Client: The target is the molybdopterin synthase sulfur carrier subunit from Bacillales: MESKIKVLCFADLGEKLGRSLEIPAETDLTAAELRQRVIKLYPQFQSDLQSCLIAVNQEYATGETMVNTGDEIAFIPPVSGG

The starting nanobody, numbered sequentially along its chain, is: QVQLQESGGGLVQPGGSLRLSCAASGFIFFIAGMSWVRQAPGEGREWVSYISPEDGDTYYADSVKGRFTIARDNVKNTLYLLMDSLKSDDTAVYYCARTSPFGDPRSGDDERVVWGQGTQVTVSS

Folding the sequences together gives this model.
Amino acid sequence: MESKIKVLCFADLGEKLGRSLEIPAETDLTAAELRQRVIKLYPQFQSDLQSCLIAVNQEYATGETMVNTGDEIAFIPPVSGG
Amino acid sequence: QVQLQESGGGLVQPGGSLRLSCAASGFIFFIAGMSWVRQAPGEGREWVSYISPEDGDTYYADSVKGRFTIARDNVKNTLYLLMDSLKSDDTAVYYCARTSPFGDPRSGDDERVVWGQGTQVTVSS
């Protein structure tokens, strides 16, 4: 069946890409692979996307953390603007 | 690890007010959707209110609109429910819940929902 990973984009990243994205995925992506897919879709925001933190199910993830359909994924810009 | 602890319940007269608090720990609070759900004696759980992540859009069940206000403090990792104009029908155990920021905010059946232990609100003359 078709699978999509839902991603929330926080802060100014949400204003640039939209607050919610759906990223096609078959299965078994790492957080690092997910970041690369989002960069492919939004290459104008590569720098923003490379610098953001990724959370999986409300816990910060490493690049090696596995993500699945149904997981809650967040892209969080690092704290700098305030 | 994930903990939600409600407080602020009690006995109040009809027309009175209460403020419930829910202290959250063990997860990144500001990126989570949060809900209040209540359960009256002998009944199923009834969704009350939802607030979305960050600055939070708010949503309310028709039975509480205009009387209840949901709020979040993302610095203190605390969810609130301000209840005004309380009625006897509001008597229930009130649960704080971490709920999905996707999908229907009224759903309590997602396996990833995390529940607190509840706080009793009794509205009695």

Consultant: Every structure and every effect on binding here is a computational prediction, not a measurement.

Client: What happens with Ile31Asp in the binder?

Consultant: Ile31, in CDR1, rests against the target's Phe10, Gln58 and Ile76. The change is predicted to weaken binding, and the candidate has no reliable placement on the target. Burying a charge beside two hydrophobic side chains is probably costly. The starting design remains the template, meaning the best so far, on which each candidate is built.

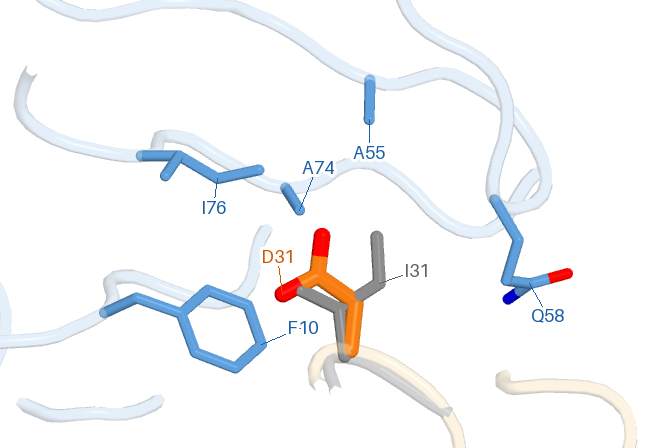
Ile31Asp is laid onto the template's pose near target Phe10, Gln58 and Ile76, with the old side chain gray, the new one orange and target residues blue. In every panel, a dashed line is a polar contact in that particular model; only those that persist from model to model count as bonds in the text.

Client: And Ile28Thr?

Consultant: Ile28, also in CDR1, makes a backbone-to-backbone hydrogen bond with target Gln58 and lies against Gln58, Glu59 and Tyr60. Threonine is expected to hurt, and the pose becomes uncertain. It could offer the same backbone bond, so the loss likely comes from its smaller, more polar side chain.

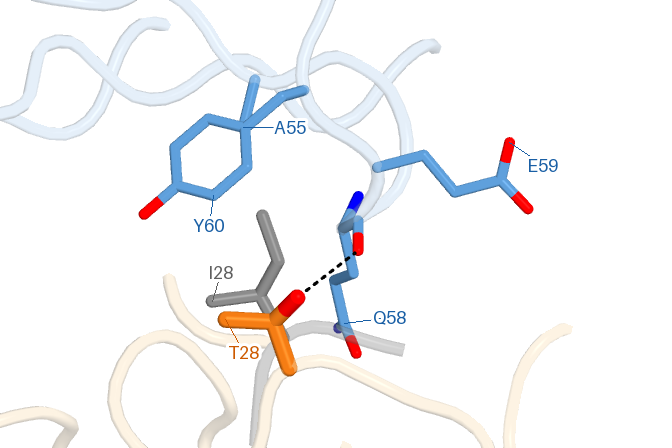
Ile28Thr is shown beside target Gln58, Glu59 and Tyr60.

Client: How about Glu54Arg/Arg98Leu?

Consultant: Glu54, in CDR2, touches target Phe10 and hydrogen-bonds to the backbone of Ala11. Arg98, in CDR3, leans on target Gln58 and hydrogen-bonds to it. The pair is computed to be unfavorable, with no dependable pose. Leucine's side chain cannot replace the bond to Gln58, but either change could be responsible.

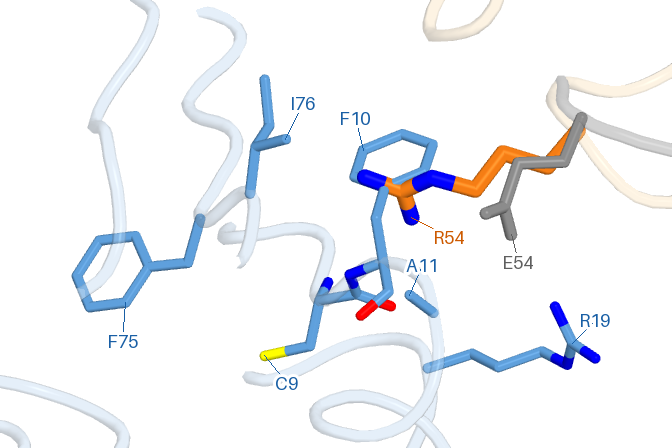
Glu54Arg is overlaid on the template's pose near target Phe10, Ala11 and Arg19.

Client: What does Ser100Lys do?

Consultant: Ser100, in CDR3, hydrogen-bonds to target Glu72. The change is predicted to be harmless but brings no gain, so the template keeps serine. Despite the opposite charge nearby, lysine finds no lasting contact, which suggests the serine's bond is dispensable.

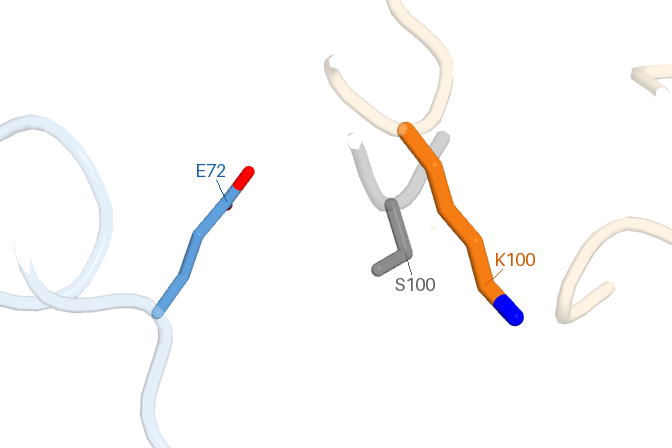
Ser100Lys is shown with target Glu72.

Client: What about Phe27Tyr/Phe30Tyr?

Consultant: In CDR1, Phe27 sits against target Gln58 and Phe30 against target Ile76. Together the tyrosines are predicted to be harmful, leaving the placement unclear. An added hydroxyl may be hard to bury without a partner, though the two positions cannot be judged separately.

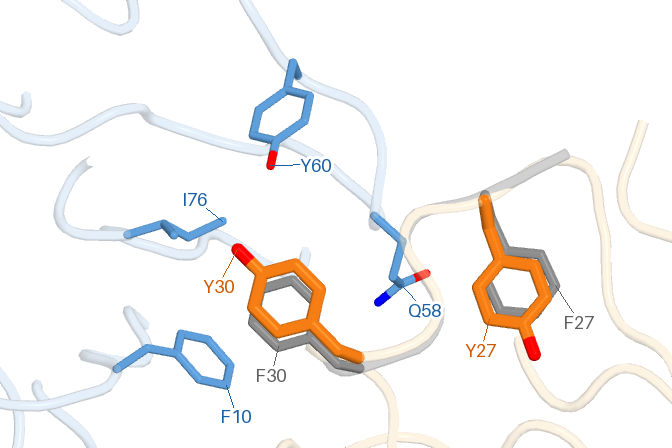
Phe27Tyr/Phe30Tyr is shown near target Phe10, Gln58, Tyr60 and Ile76.

Client: And Ile28Asp/Ile31Leu/Ser100Tyr?

Consultant: Ile28 lies along the target's Gln58 to Tyr60, Ile31 meets its Phe10, Gln58 and Ile76, and Ser100 bonds to its Glu72. This combination is expected to hurt, and no trustworthy pose emerges. Losing hydrophobic packing at position 28 would fit the threonine result, but the other changes may contribute.

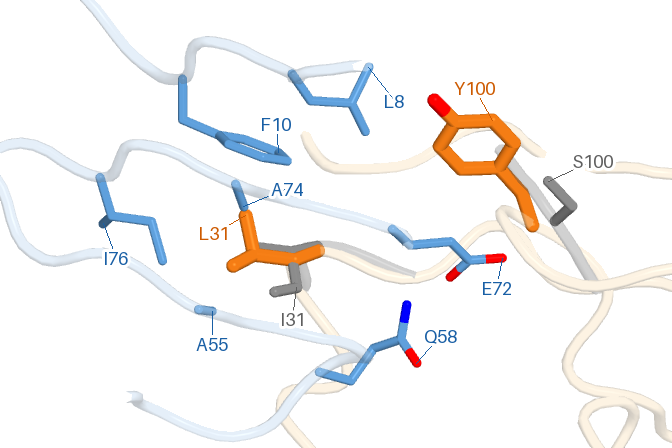
Ile31Leu and Ser100Tyr are laid onto the template's pose near target Leu8, Phe10, Glu72 and Ile76.

Client: How does Ile28Phe fare?

Consultant: It replaces the isoleucine resting on target Gln58, Glu59 and Tyr60, and is computed to be unfavorable. The pose is again unresolved. Since a larger hydrophobic residue and a smaller polar one both lose out, this spot seems to select for shape as well as hydrophobicity.

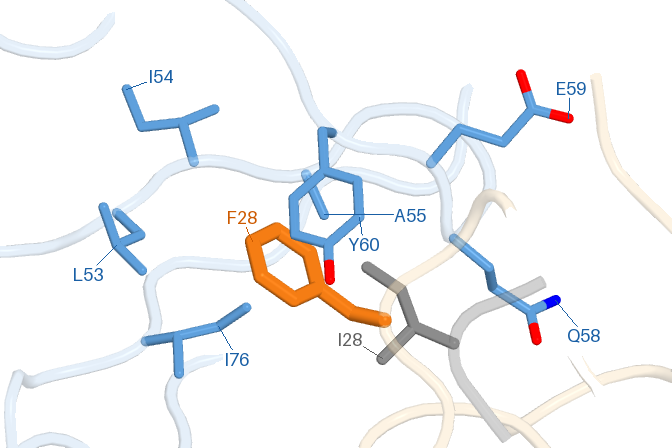
Ile28Phe is shown with target Ala55, Gln58, Glu59 and Tyr60.

Client: What about Ala32Leu?

Consultant: Ala32, in CDR1, only grazes target Gln58. Leucine is predicted to weaken binding, with no clear placement to inspect. The extra bulk might crowd Gln58 or distort the binder's loop.

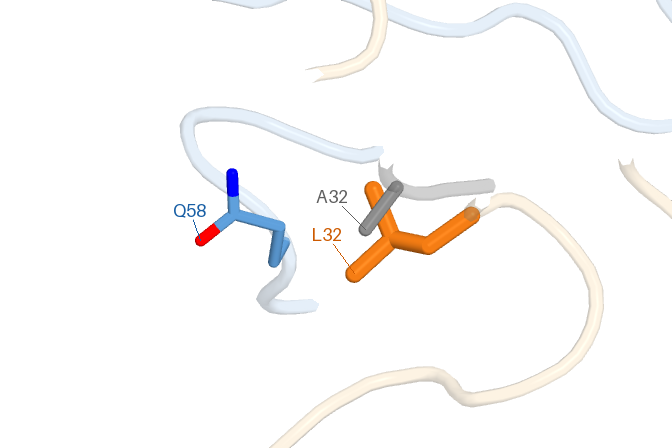
Ala32Leu is shown beside target Gln58.

Client: And Ile31Phe?

Consultant: Ile31 fits among target Phe10, Gln58 and Ile76, and a ring there is expected to hurt. The candidate does not settle convincingly on the target. Taken with the aspartate result, this suggests a snug hydrophobic site suited to isoleucine.

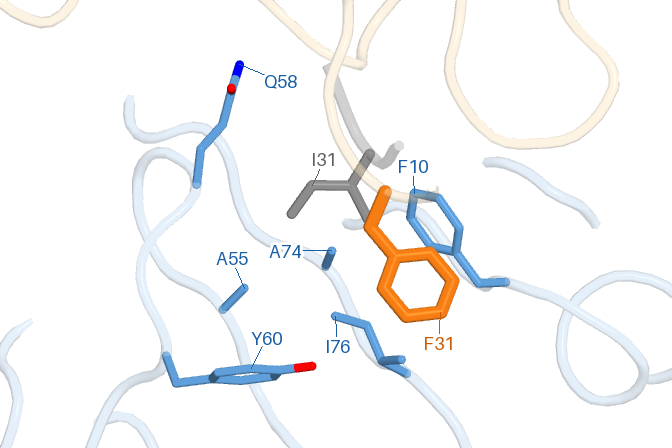
Ile31Phe is shown among target Phe10, Gln58, Ala74 and Ile76.

Client: What comes of Phe27Ile/Arg98Leu/Phe102Tyr?

Consultant: Phe27 and Arg98 both contact target Gln58, while Phe102, in CDR3, lies on target Lys6, Leu8 and Glu72. The set is predicted to be harmful, and its pose is unreliable. Both candidates containing Arg98Leu fall behind, which hints that the bond to Gln58 matters, but neither isolates it.

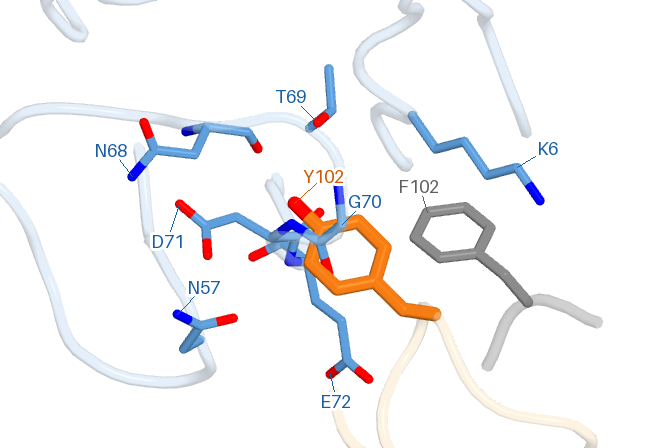
Phe102Tyr is overlaid on the template's pose near target Lys6, Gly70 and Glu72.

Client: How about Gly103Asn/Ser107Asp?

Consultant: Neither CDR3 residue has a consistent contact with the target. The pair is computed to be favorable, and this candidate becomes the template. The new residues make no steady contact either, so direct contacts do not explain the gain. One or both might bias the loop toward a suitable shape.

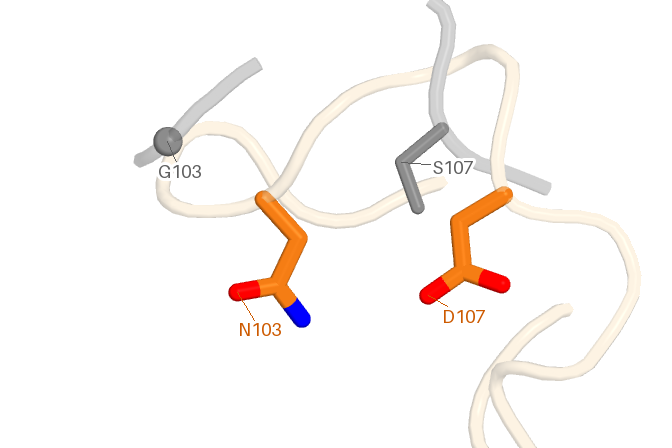
Gly103Asn/Ser107Asp is shown, with no target residue close enough to draw.

Client: And Gly108Ile?

Consultant: Gly108, also in CDR3, has no regular partner on the target. The change is expected to help and joins the template. Isoleucine gains no partner, so the reason is uncertain. Glycine allows unusual backbone freedom, and replacing it may steady the loop.

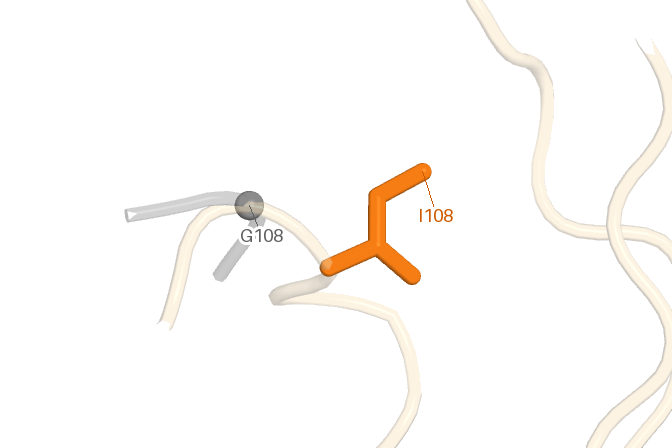
Gly108Ile is shown, with no target residue within drawing range.

Client: What does Pro101Phe do?

Consultant: In the current template, Pro101 in CDR3 touches target Leu8. The change is predicted to weaken binding, so the template stands. Phenylalanine reaches target Leu8, Gln58 and Glu72, and its backbone hydrogen-bonds to Glu72. However, binder Phe30 loses a contact it has with target Phe10 in this template. The local additions may come at the expense of the overall fit.

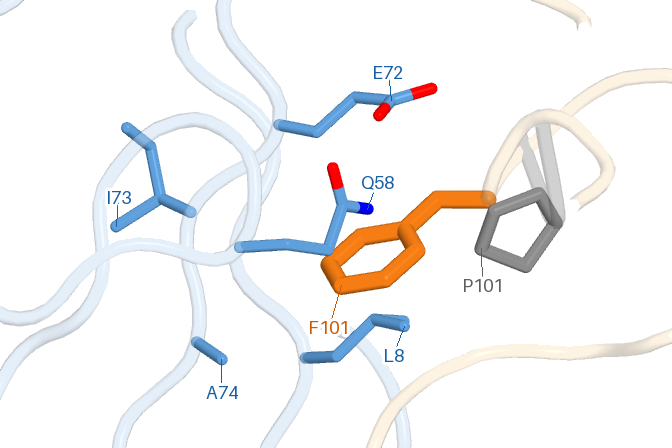
Pro101Phe is shown with target Leu8, Gln58 and Glu72.

Client: What about Phe102Glu?

Consultant: Phe102 covers target Lys6, Leu8 and Glu72. Glutamate is computed to be strongly unfavorable. It still touches Lys6 and Leu8 and forms a salt bridge with Lys6, but binder Phe30, Pro101 and Arg112 lose their respective contacts with target Phe10, Leu8 and Gly70. A salt bridge apparently cannot replace the ring's broad packing, and target Glu72 may repel the new charge.

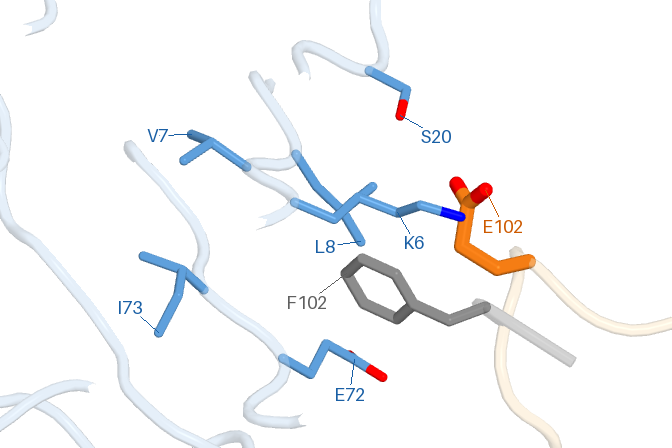
Phe102Glu is shown near target Lys6, Leu8 and Glu72.

Client: And Phe102His?

Consultant: This replaces the same ring on target Lys6, Leu8 and Glu72. It is expected to hurt badly, and no credible pose remains. Histidine is aromatic but smaller and more polar, so the site probably needs a large nonpolar face. The template keeps Phe102.

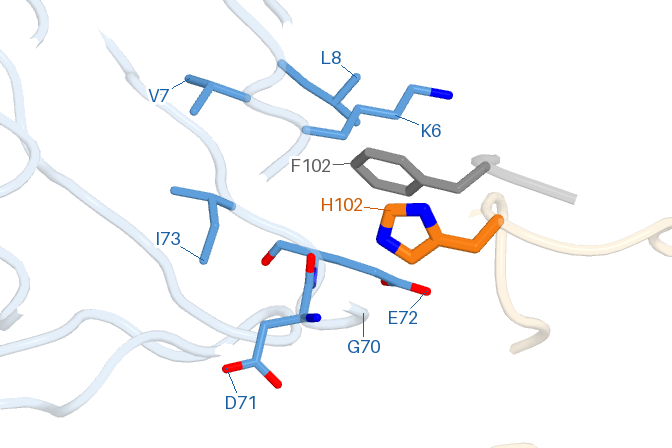
Phe102His is shown near target Lys6, Val7, Leu8 and Glu72.

Client: How does Glu54Phe fare?

Consultant: In this template, Glu54 touches target Phe10, bonds to the Ala11 backbone and forms a salt bridge with Arg19. The change is predicted to strengthen binding and is carried forward. Phe54 gives up those polar bonds and lies against target Leu8, Phe10 and Arg19. Binder Asp57 now makes a salt bridge with Arg19, while binder Phe30 leaves Phe10. The likely benefit is wider hydrophobic coverage with the arginine still paired.

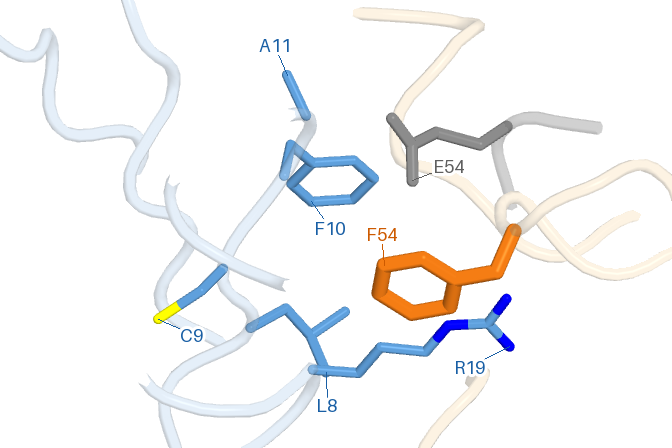
Glu54Phe is shown with target Leu8, Phe10, Ala11 and Arg19.

Client: What about Gly33Ala/Pro101Phe/Arg112Gln?

Consultant: Gly33, in CDR1, has no stable target contact, and Pro101 rests on target Leu8. Arg112, in CDR3, hydrogen-bonds to the backbone of target Gly70 and forms a salt bridge with Glu72. The combination is predicted to be helpful and becomes the template.

Ala33 still has no steady partner. Phe101 keeps the Leu8 contact and adds a backbone hydrogen bond to Glu72, plausibly through the amide hydrogen that proline lacks. Gln112 retains the Gly70 bond without the salt bridge. Pro101Phe alone is unfavorable in an earlier template, so its effect may depend on its companions or on Phe54, or the companions may simply outweigh it. No single change can take the credit.

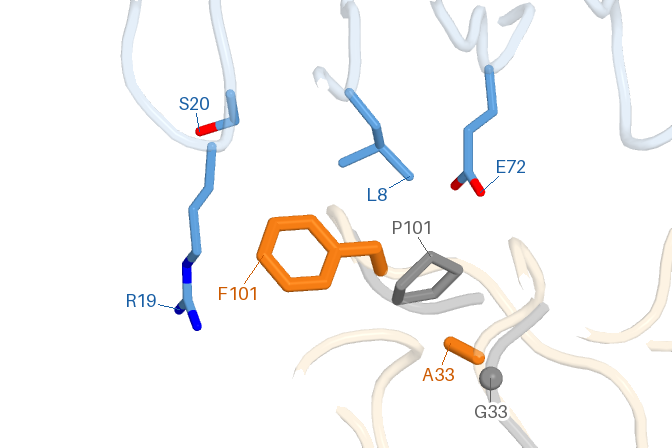
Gly33Ala and Pro101Phe are shown with target Leu8, Arg19, Ser20 and Glu72.

Client: Which design is best overall?

Consultant: The one carrying Gly33Ala/Glu54Phe/Pro101Phe/Gly103Asn/Ser107Asp/Gly108Ile/Arg112Gln. It is computed to be far more favorable than the start, with a confidently modelled interface. Its sequence is: QVQLQESGGGLVQPGGSLRLSCAASGFIFFIAAMSWVRQAPGEGREWVSYISPFDGDTYYADSVKGRFTIARDNVKNTLYLLMDSLKSDDTAVYYCARTSFFNDPRDIDDEQVVWGQGTQVTVSS

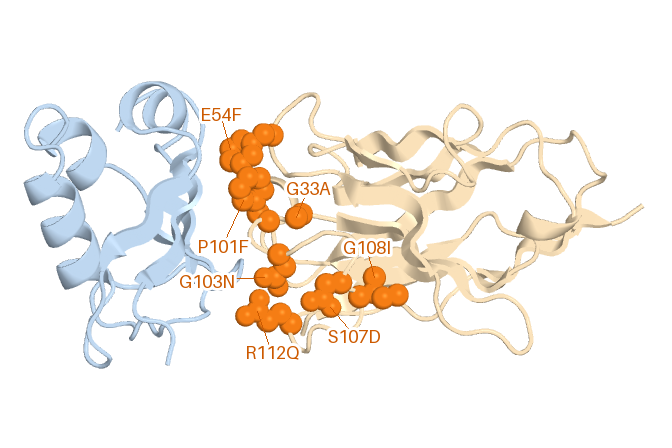
The whole final complex is shown with the target pale blue, the binder pale orange and the side chains that differ from the start as orange spheres.

Client: So what does this target want from a binder?

Consultant: The predictions favor well-fitted hydrophobic side chains over the target's strand residues Leu8, Phe10 and Ile76 and along its loop from Gln58 to Tyr60. In the binder's CDR1, that means isoleucines at 28 and 31, with Phe27 and Phe30 retained. In CDR2, Pro53 rests on target Phe10, and phenylalanine is preferred to glutamate at 54, with Asp57 pairing with target Arg19. In CDR3, Phe102 looks especially important, and in the final design it spans target Lys6, Val7, Leu8, Ser20 and Glu72.

Hydrogen bonds surround that packing. The binder's Arg98 and Ile28 backbone engage target Gln58, its Ser100 and Phe101 backbone engage Glu72, and its Gln112 engages Gly70, although position 100 also tolerates lysine. The predictions also favor Asn103 with Asp107, and Ile108, perhaps through loop shape.

They disfavor aspartate at 31, threonine at 28, phenylalanine at either, leucine at 32 and, most sharply, glutamate or histidine in place of Phe102.